A helical minibinder against methylmalonyl-CoA epimerase

The target was methylmalonyl-CoA epimerase, the enzyme that interconverts the two epimers of methylmalonyl-CoA. Its site combined helices, strands and loops, with nonpolar side chains lying among charged ones.

Target sequence: MKINKVDHIGIAVKSIVKALPFYEEVLGLRCIGVETVEEQGVKVAFLAAGETKIELLEPLSEKSPVSMFIKKRGEGIHHLALGVESIEARLAELKEKGIQLIDETPRAGAGGASIAFLHPKSASGVLLELCEKKGGAFHAGN

Starting sequence of the 89-residue binder: DDDADARIAYYASRLERRIREIYEEWKANRNMTEADVEEAVYDVYAEVMDRMEEEDDDDDAAYDAYADRYMWMLMRKLLKKLLKLMKKQ

This is the structural model for those sequences.
């Protein structure tokens, strides 16, 4: 099993409407969709950047995790997602290698993706997500 | 840093207990609606997160992001379970 690509970088923003012009008009990235993920308390704007995506994460309420992140840290990079073909098999491999997992089983992510987070201490202080896409434009996940 | 993981486990356990208390209150209170229960769950979640944040002196943005997400997803899972139990009543 291997990592296929960097699937996306999640960026916490106060407002997609305010942030999006910089990415679209100044950087020339194409917004390929917007999705409200009520389960995660976020609205996500997906920006194509080659094989990778930028995901702008806007909180749906003051109680959502992204709102708390922004309150504590301000806007900025929230997490990095790596694409895999089989998240179940990859998690089993990591467990066998003694890597500390935070999510022992996959969870549903944006765009119908299956996701799991690794503990940041295993990744030099980076919040890493494993993301298995199931096809389609929005299977890049969160 | 091992203390940070224990902190999440501690506050996750407190959240579970507080939500069970809401369910028991609902069973005992004929005037408490599903909307009241949902509001109570979000209020308890906010209280638990405020306490966890007050005791967190770790300047680790990645861990904070994970912890916030973990607690939110746990709260959502418990709320769904609670609402299902209430429908079986």
């Amino acid at each position: 099993m291997k990592i296929n690509k960097v699937d996306h970088i999640g960026i916490a923003v106060k407002s997609i409407v305010k942030a999006l012009p910089f990415y679209e008009e100044v950087l020339g990235l194409r917004c390929i969709g917007v999705e409200t993920v009520e389960e995660q308390g976020v609205k996500v704007a997906f920006l194509a950047a080659g094989e990778t995506k930028i995901e702008l994460l806007e909180p749906l309420s003051e109680k959502s995790p992204v709102s708390m992140f922004i309150k504590k840290r301000g806007e900025g990079i929230h997490h990095l997602a790596l694409g895999v073909e089989s998240i179940e098999a990859r998690l089993a491999e990591l467990k066998e290698k003694g890597i500390q997992l935070i999510d022992e089983t996959p969870r549903a992510g944006a765009g119908g993706a299956s996701i799991a987070f690794l503990h940041p201490k295993s990744a030099s202080g980076v919040l890493l997500e494993l993301c298995e896409k199931k096809g389609g434009a929005f299977h890049a996940g969160n | 840093d091992d203390d940070a993981d224990a902190r999440i486990a501690y506050y996750a356990s407190r959240l579970e207990r507080r939500i069970r208390e809401i369910y028991e209150e609902w069973k005992a209170n004929r005037n408490m609606t599903e909307a009241d229960v949902e509001e109570a769950v979000y209020d308890v979640y906010a209280e638990v997160m405020d306490r966890m944040e007050e005791e967190d002196d770790d300047d680790d943005a990645a861990y904070d992001a994970y912890a916030d997400r973990y607690m939110w997803m746990l709260m959502r899972k418990l709320l769904k379970k609670l609402l299902k139990l209430m429908k079986k009543q």

At the outset, the binder's third helix ran from target P120 and L127, past F69 and P65, to E39. Its second helix and the following loop faced target K63, M68, K72 and R73. All structures and binding effects described here were model predictions, and experiments might show something different.

The first candidate carried D68F+M73R in the third helix. Binder D68 had rested against target P65, and binder M73 against target E39 and Q40. The pair outperformed the starting design in silico and became the best design so far. F68 reached target P65, M68 and F69, while the new arginine lay near the like-charged target R107, and binder Y45 gained a hydrogen bond to the backbone of target K63. Covering a nonpolar patch with a ring instead of a carboxylate plausibly helped, although neither replacement was tried alone.

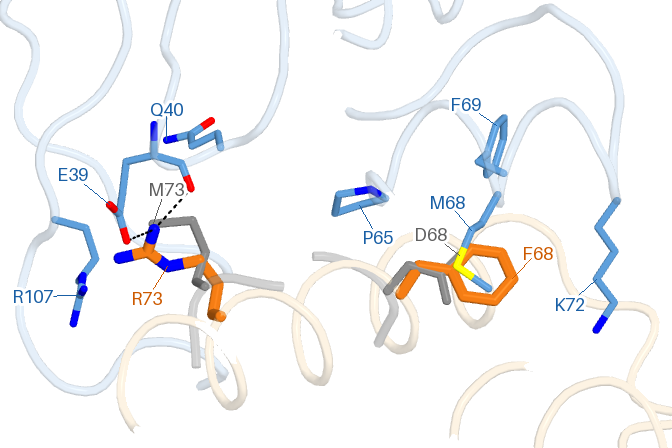
D68F+M73R near target E39, Q40, P65, M68, F69 and R107, with old side chains gray, new ones orange and target residues blue. Each close-up shows one of several predicted models, with close polar atoms joined by dashes; the text goes by what most predictions agree on, which may be fewer bonds.

Next, F68I replaced the ring that lay on target P65, M68 and F69. This candidate was expected to be a weaker binder than the best design so far, and F68 stayed. Isoleucine touched the same residues, but binder Y45 lost its hydrogen bond. A smaller, branched side chain probably covered the patch less well.

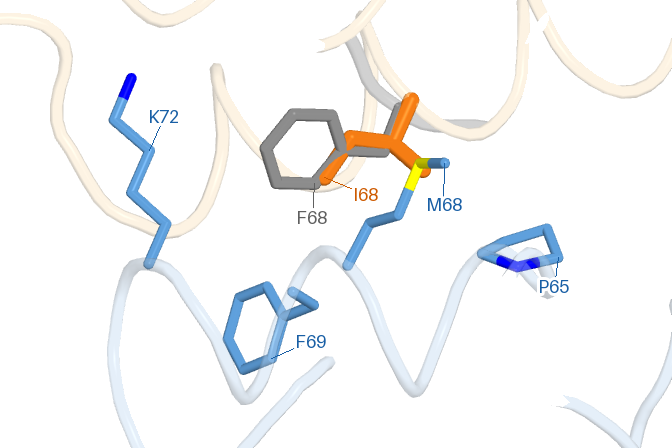
F68I beside target P65, M68, F69 and K72.

D60N+K80I altered a loop aspartate that grazed target R73 and G125, and a third-helix lysine that formed a salt bridge with target E39. Predicted binding was about the same, and the pair was not kept. N60 remained marginal, I80 made no lasting contact, and binder R76 also lost its bridge to E39. These ion pairs may have contributed little, as is common where water competes for the charges.

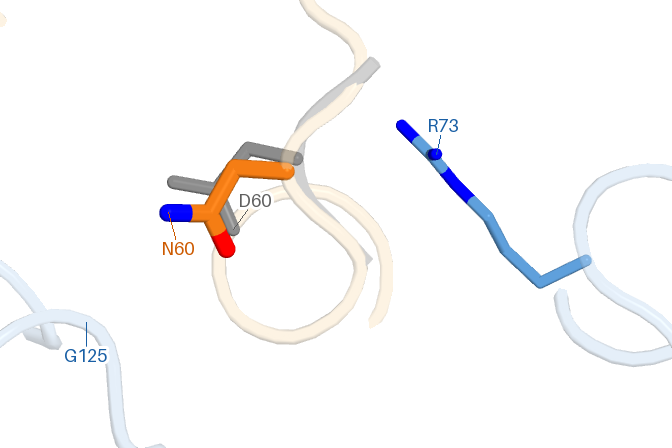
D60N beside target R73 and G125.

W72T changed a third-helix tryptophan that lay against target Q40, G41, K63, S64 and P65 and hydrogen-bonded to the backbone of E39. The candidate underperformed in silico by a wide margin and was discarded. It could not be placed reliably on the target, so its contacts were unknown. The indole had probably anchored the helix with a broad surface and a hydrogen bond beyond threonine's reach.

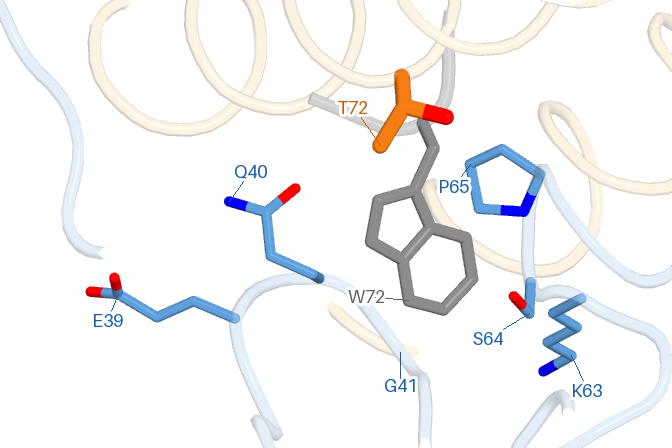
W72T with target E39, Q40, G41, K63, S64 and P65.

With F68V, valine took the place of the binder's ring on target P65, M68 and F69. Weaker binding was expected, so phenylalanine was retained. Valine missed F69 and the binder shifted, gaining some contacts but losing those from its D59 and D64 to target R73 and from its A65 to target F69. The short side chain seemed unable to seat the helix in the same way.

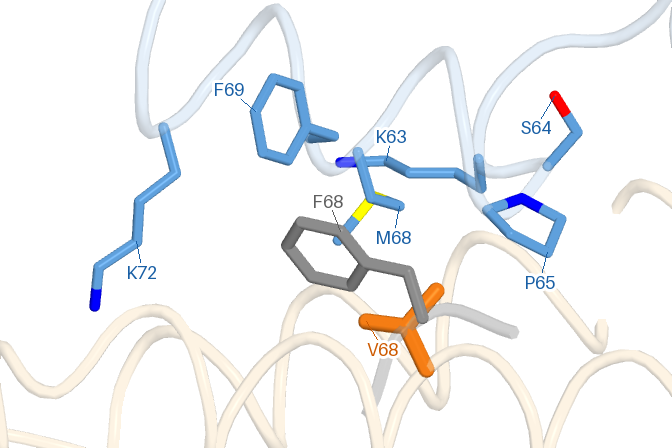
F68V among target K63, S64, P65, M68, F69 and K72.

F68P+R76D replaced the same ring together with a third-helix arginine paired with target E39. The combination underperformed in silico and was dropped. Proline touched target P65 and M68 but not F69, and D76 found no steady partner. Lost nonpolar contact, proline's strain on a helix and an acid near E39 could each have contributed.

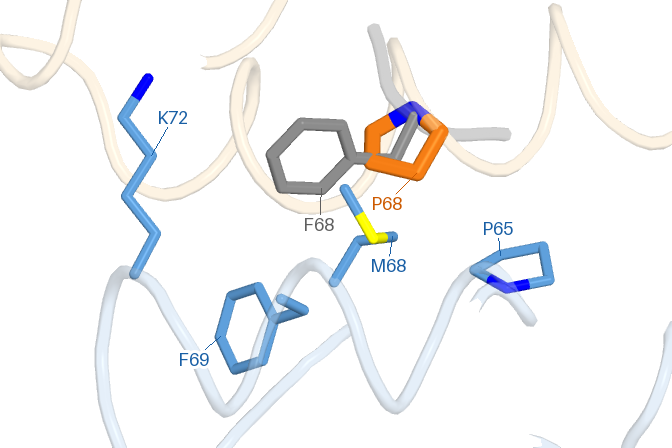
F68P beside target P65, M68, F69 and K72.

In the binder's loop, D59L changed a residue whose backbone hydrogen-bonded to target R73. The candidate performed much like the best design so far in silico and was not adopted. Leucine kept the bond, which did not need the aspartate side chain, and binder D57 took over from D56 in pairing with target K72.

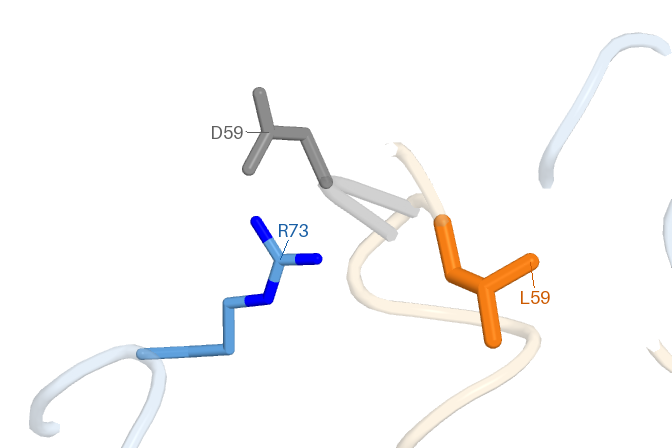
D59L beside target R73, with the old binder laid onto the new pose.

A65I enlarged a third-helix alanine that sat against target F69 and H78. The result was expected to be a weaker binder, and alanine remained. Isoleucine touched target F69 and L127, while binder D59 and D64 lost their polar links to target R73. The added bulk likely kept the helix from settling closely.

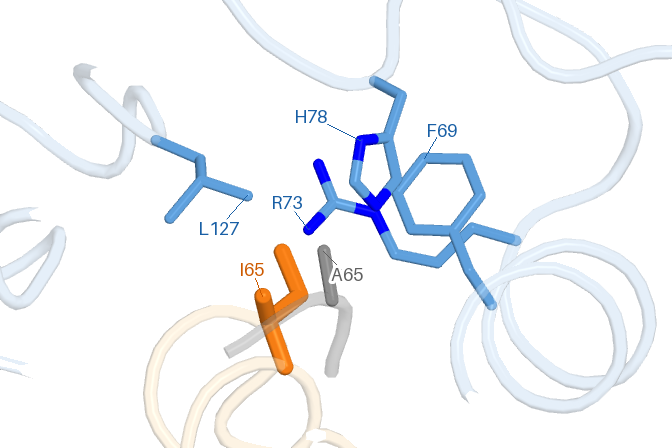
A65I among target F69, R73, H78 and L127.

D60V revisited the binder's loop aspartate at the fringe of target R73 and G125. It underperformed in silico and was set aside. Valine brushed the same residues, so the contacts did not explain the result. Since asparagine had been tolerated in a paired replacement, the loop may have preferred a small polar residue.

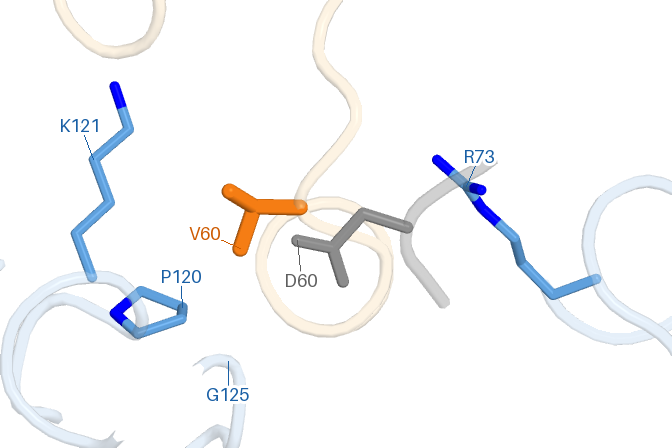
D60V near target R73, P120, K121 and G125.

In the first helix, D2E lengthened an acid that only skimmed target K121. Expected binding was essentially unchanged, and D2 stayed. Glutamate held no persistent contact, although binder D5 regained a hydrogen bond to target Q100. The position appeared to be peripheral.

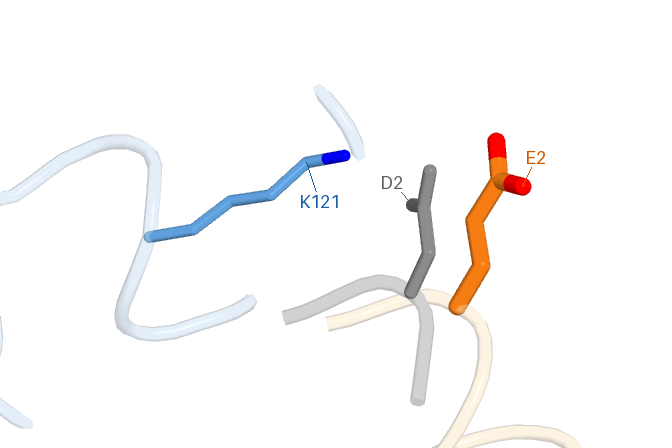
D2E near target K121.

E53D shortened a second-helix acid that leaned on target M68. This candidate was expected to be a stronger binder and became the best design so far. Aspartate made only glancing contact with target K72, and binder R7 came near that same positive charge. Neither change offered a clear reason for the gain.

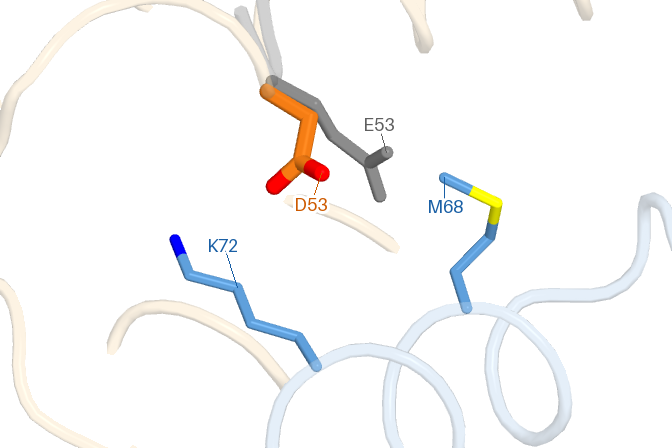
E53D beside target M68 and K72.

Y42T replaced a second-helix tyrosine that had touched target K63 at the start but by now had no stable contact. In silico it underperformed, and tyrosine was kept. Threonine also stayed off the target, while binder R69 gained a hydrogen bond to target Q40 and binder A62 parted from target G125. The cost may have been indirect, perhaps through the binder's own fold.

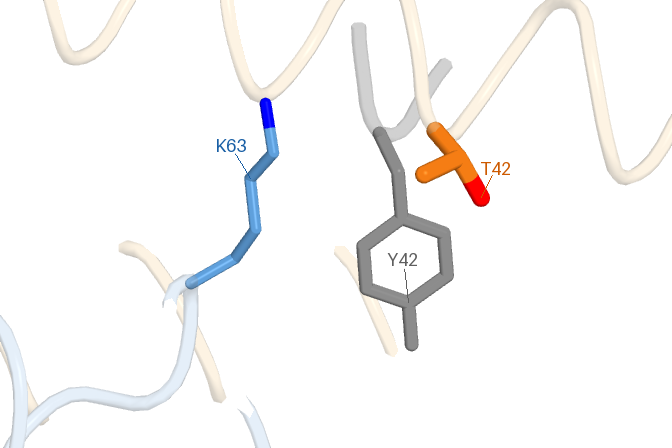
Y42T near target K63.

R69I exchanged a third-helix arginine that lay against target F117 and formed a salt bridge with target D103. It outperformed the best design so far in silico and was carried forward. Isoleucine gave up the bridge but kept the contact with F117, which binder R73 now shared, and binder D53 settled on target M68. A nonpolar side chain probably suited the aromatic ring, and removing a positive charge near target R107 may also have helped.

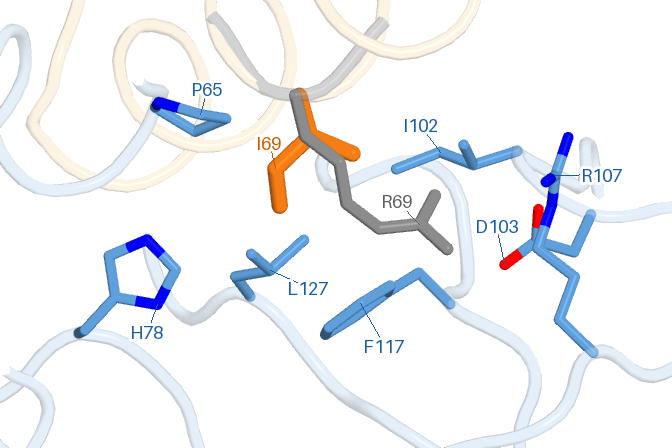
R69I among target I102, D103, R107, F117 and L127.

D53N+R76Y changed the binder's aspartate on target M68 and its arginine paired with target E39. A much weaker binder was expected, and neither replacement was kept. Asparagine scarcely reached target M68 and K72, and tyrosine touched E39 without a charge to offer. The salt bridges from binder D50 to target K63 and from binder K80 to E39 also disappeared, as did the contact of binder R73 with target F117. This widespread loosening may have explained the loss, which could not be assigned to either replacement.

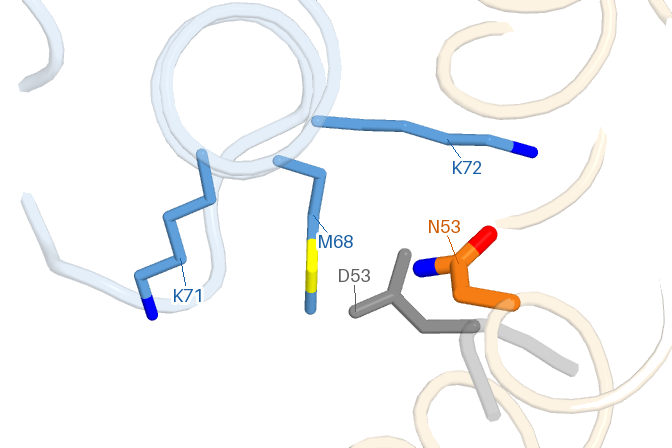
D53N near target M68, K71 and K72.

D50Y replaced the second-helix aspartate that formed the salt bridge with target K63. The candidate underperformed in silico, leaving D50 in place. Tyrosine found no regular partner and binder Y45 lost its bond to the K63 backbone, while binder D53 moved from target M68 to K72. The acid had likely helped hold the second helix against the target's loop.

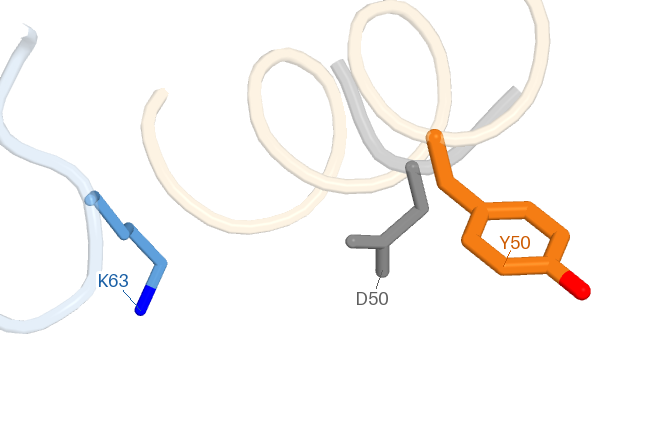
D50Y beside target K63.

D60W placed tryptophan at the binder's loop position whose backbone by then hydrogen-bonded to target R73. It was expected to bind more weakly and was not retained. The indole met target S124 and G125, and polar contacts appeared elsewhere, but the backbone bond was gone. As with valine, a nonpolar side chain may have disfavored the loop's shape.

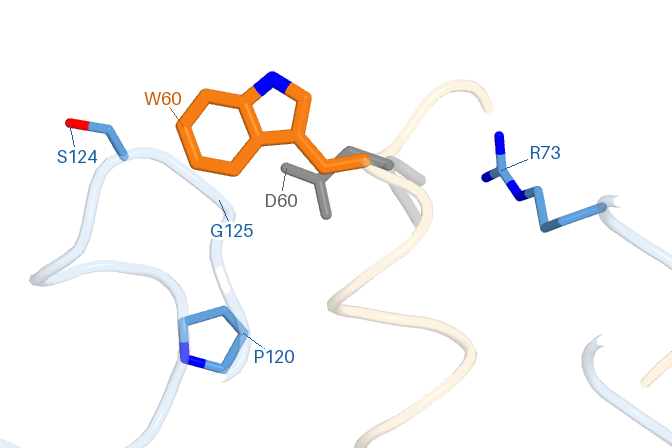
D60W among target R73, P120, S124 and G125.

The best design overall carried E53D+D68F+R69I+M73R and was expected to be a far stronger binder than the starting design.

Final sequence: DDDADARIAYYASRLERRIREIYEEWKANRNMTEADVEEAVYDVYAEVMDRMDEEDDDDDAAYDAYAFIYMWRLMRKLLKKLLKLMKKQ

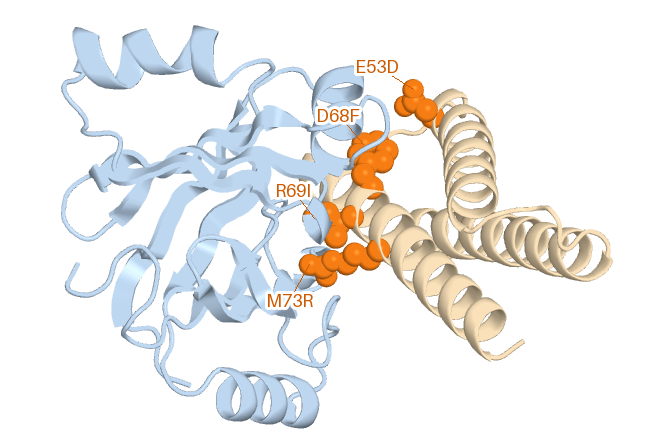
The whole final complex, with the target pale blue, the binder pale orange and side chains that differ from the start as orange spheres.

The predictions favored an interface carried by the binder's third helix. That helix did best with tryptophan at 72 between target Q40 and P65, phenylalanine at 68 across target P65, M68 and F69, isoleucine at 69 against target F117, and a small alanine at 65. Binder A62, Y63 and Y66 covered the region around target P120 but were never varied, and the arginine at binder position 73 was never tested alone.

Around this core, the predictions favored short acids, with binder D50 facing target K63, D53 beside target M68, and D60 in the loop near target R73. They also favored keeping binder Y42, and possibly R76, which was replaced only in pairs. The changes to avoid, by the same predictions, were shrinking the aromatic side chains at binder positions 68 and 72, adding bulk at 65, trading the acid at 50 for a ring, and placing nonpolar side chains at 60.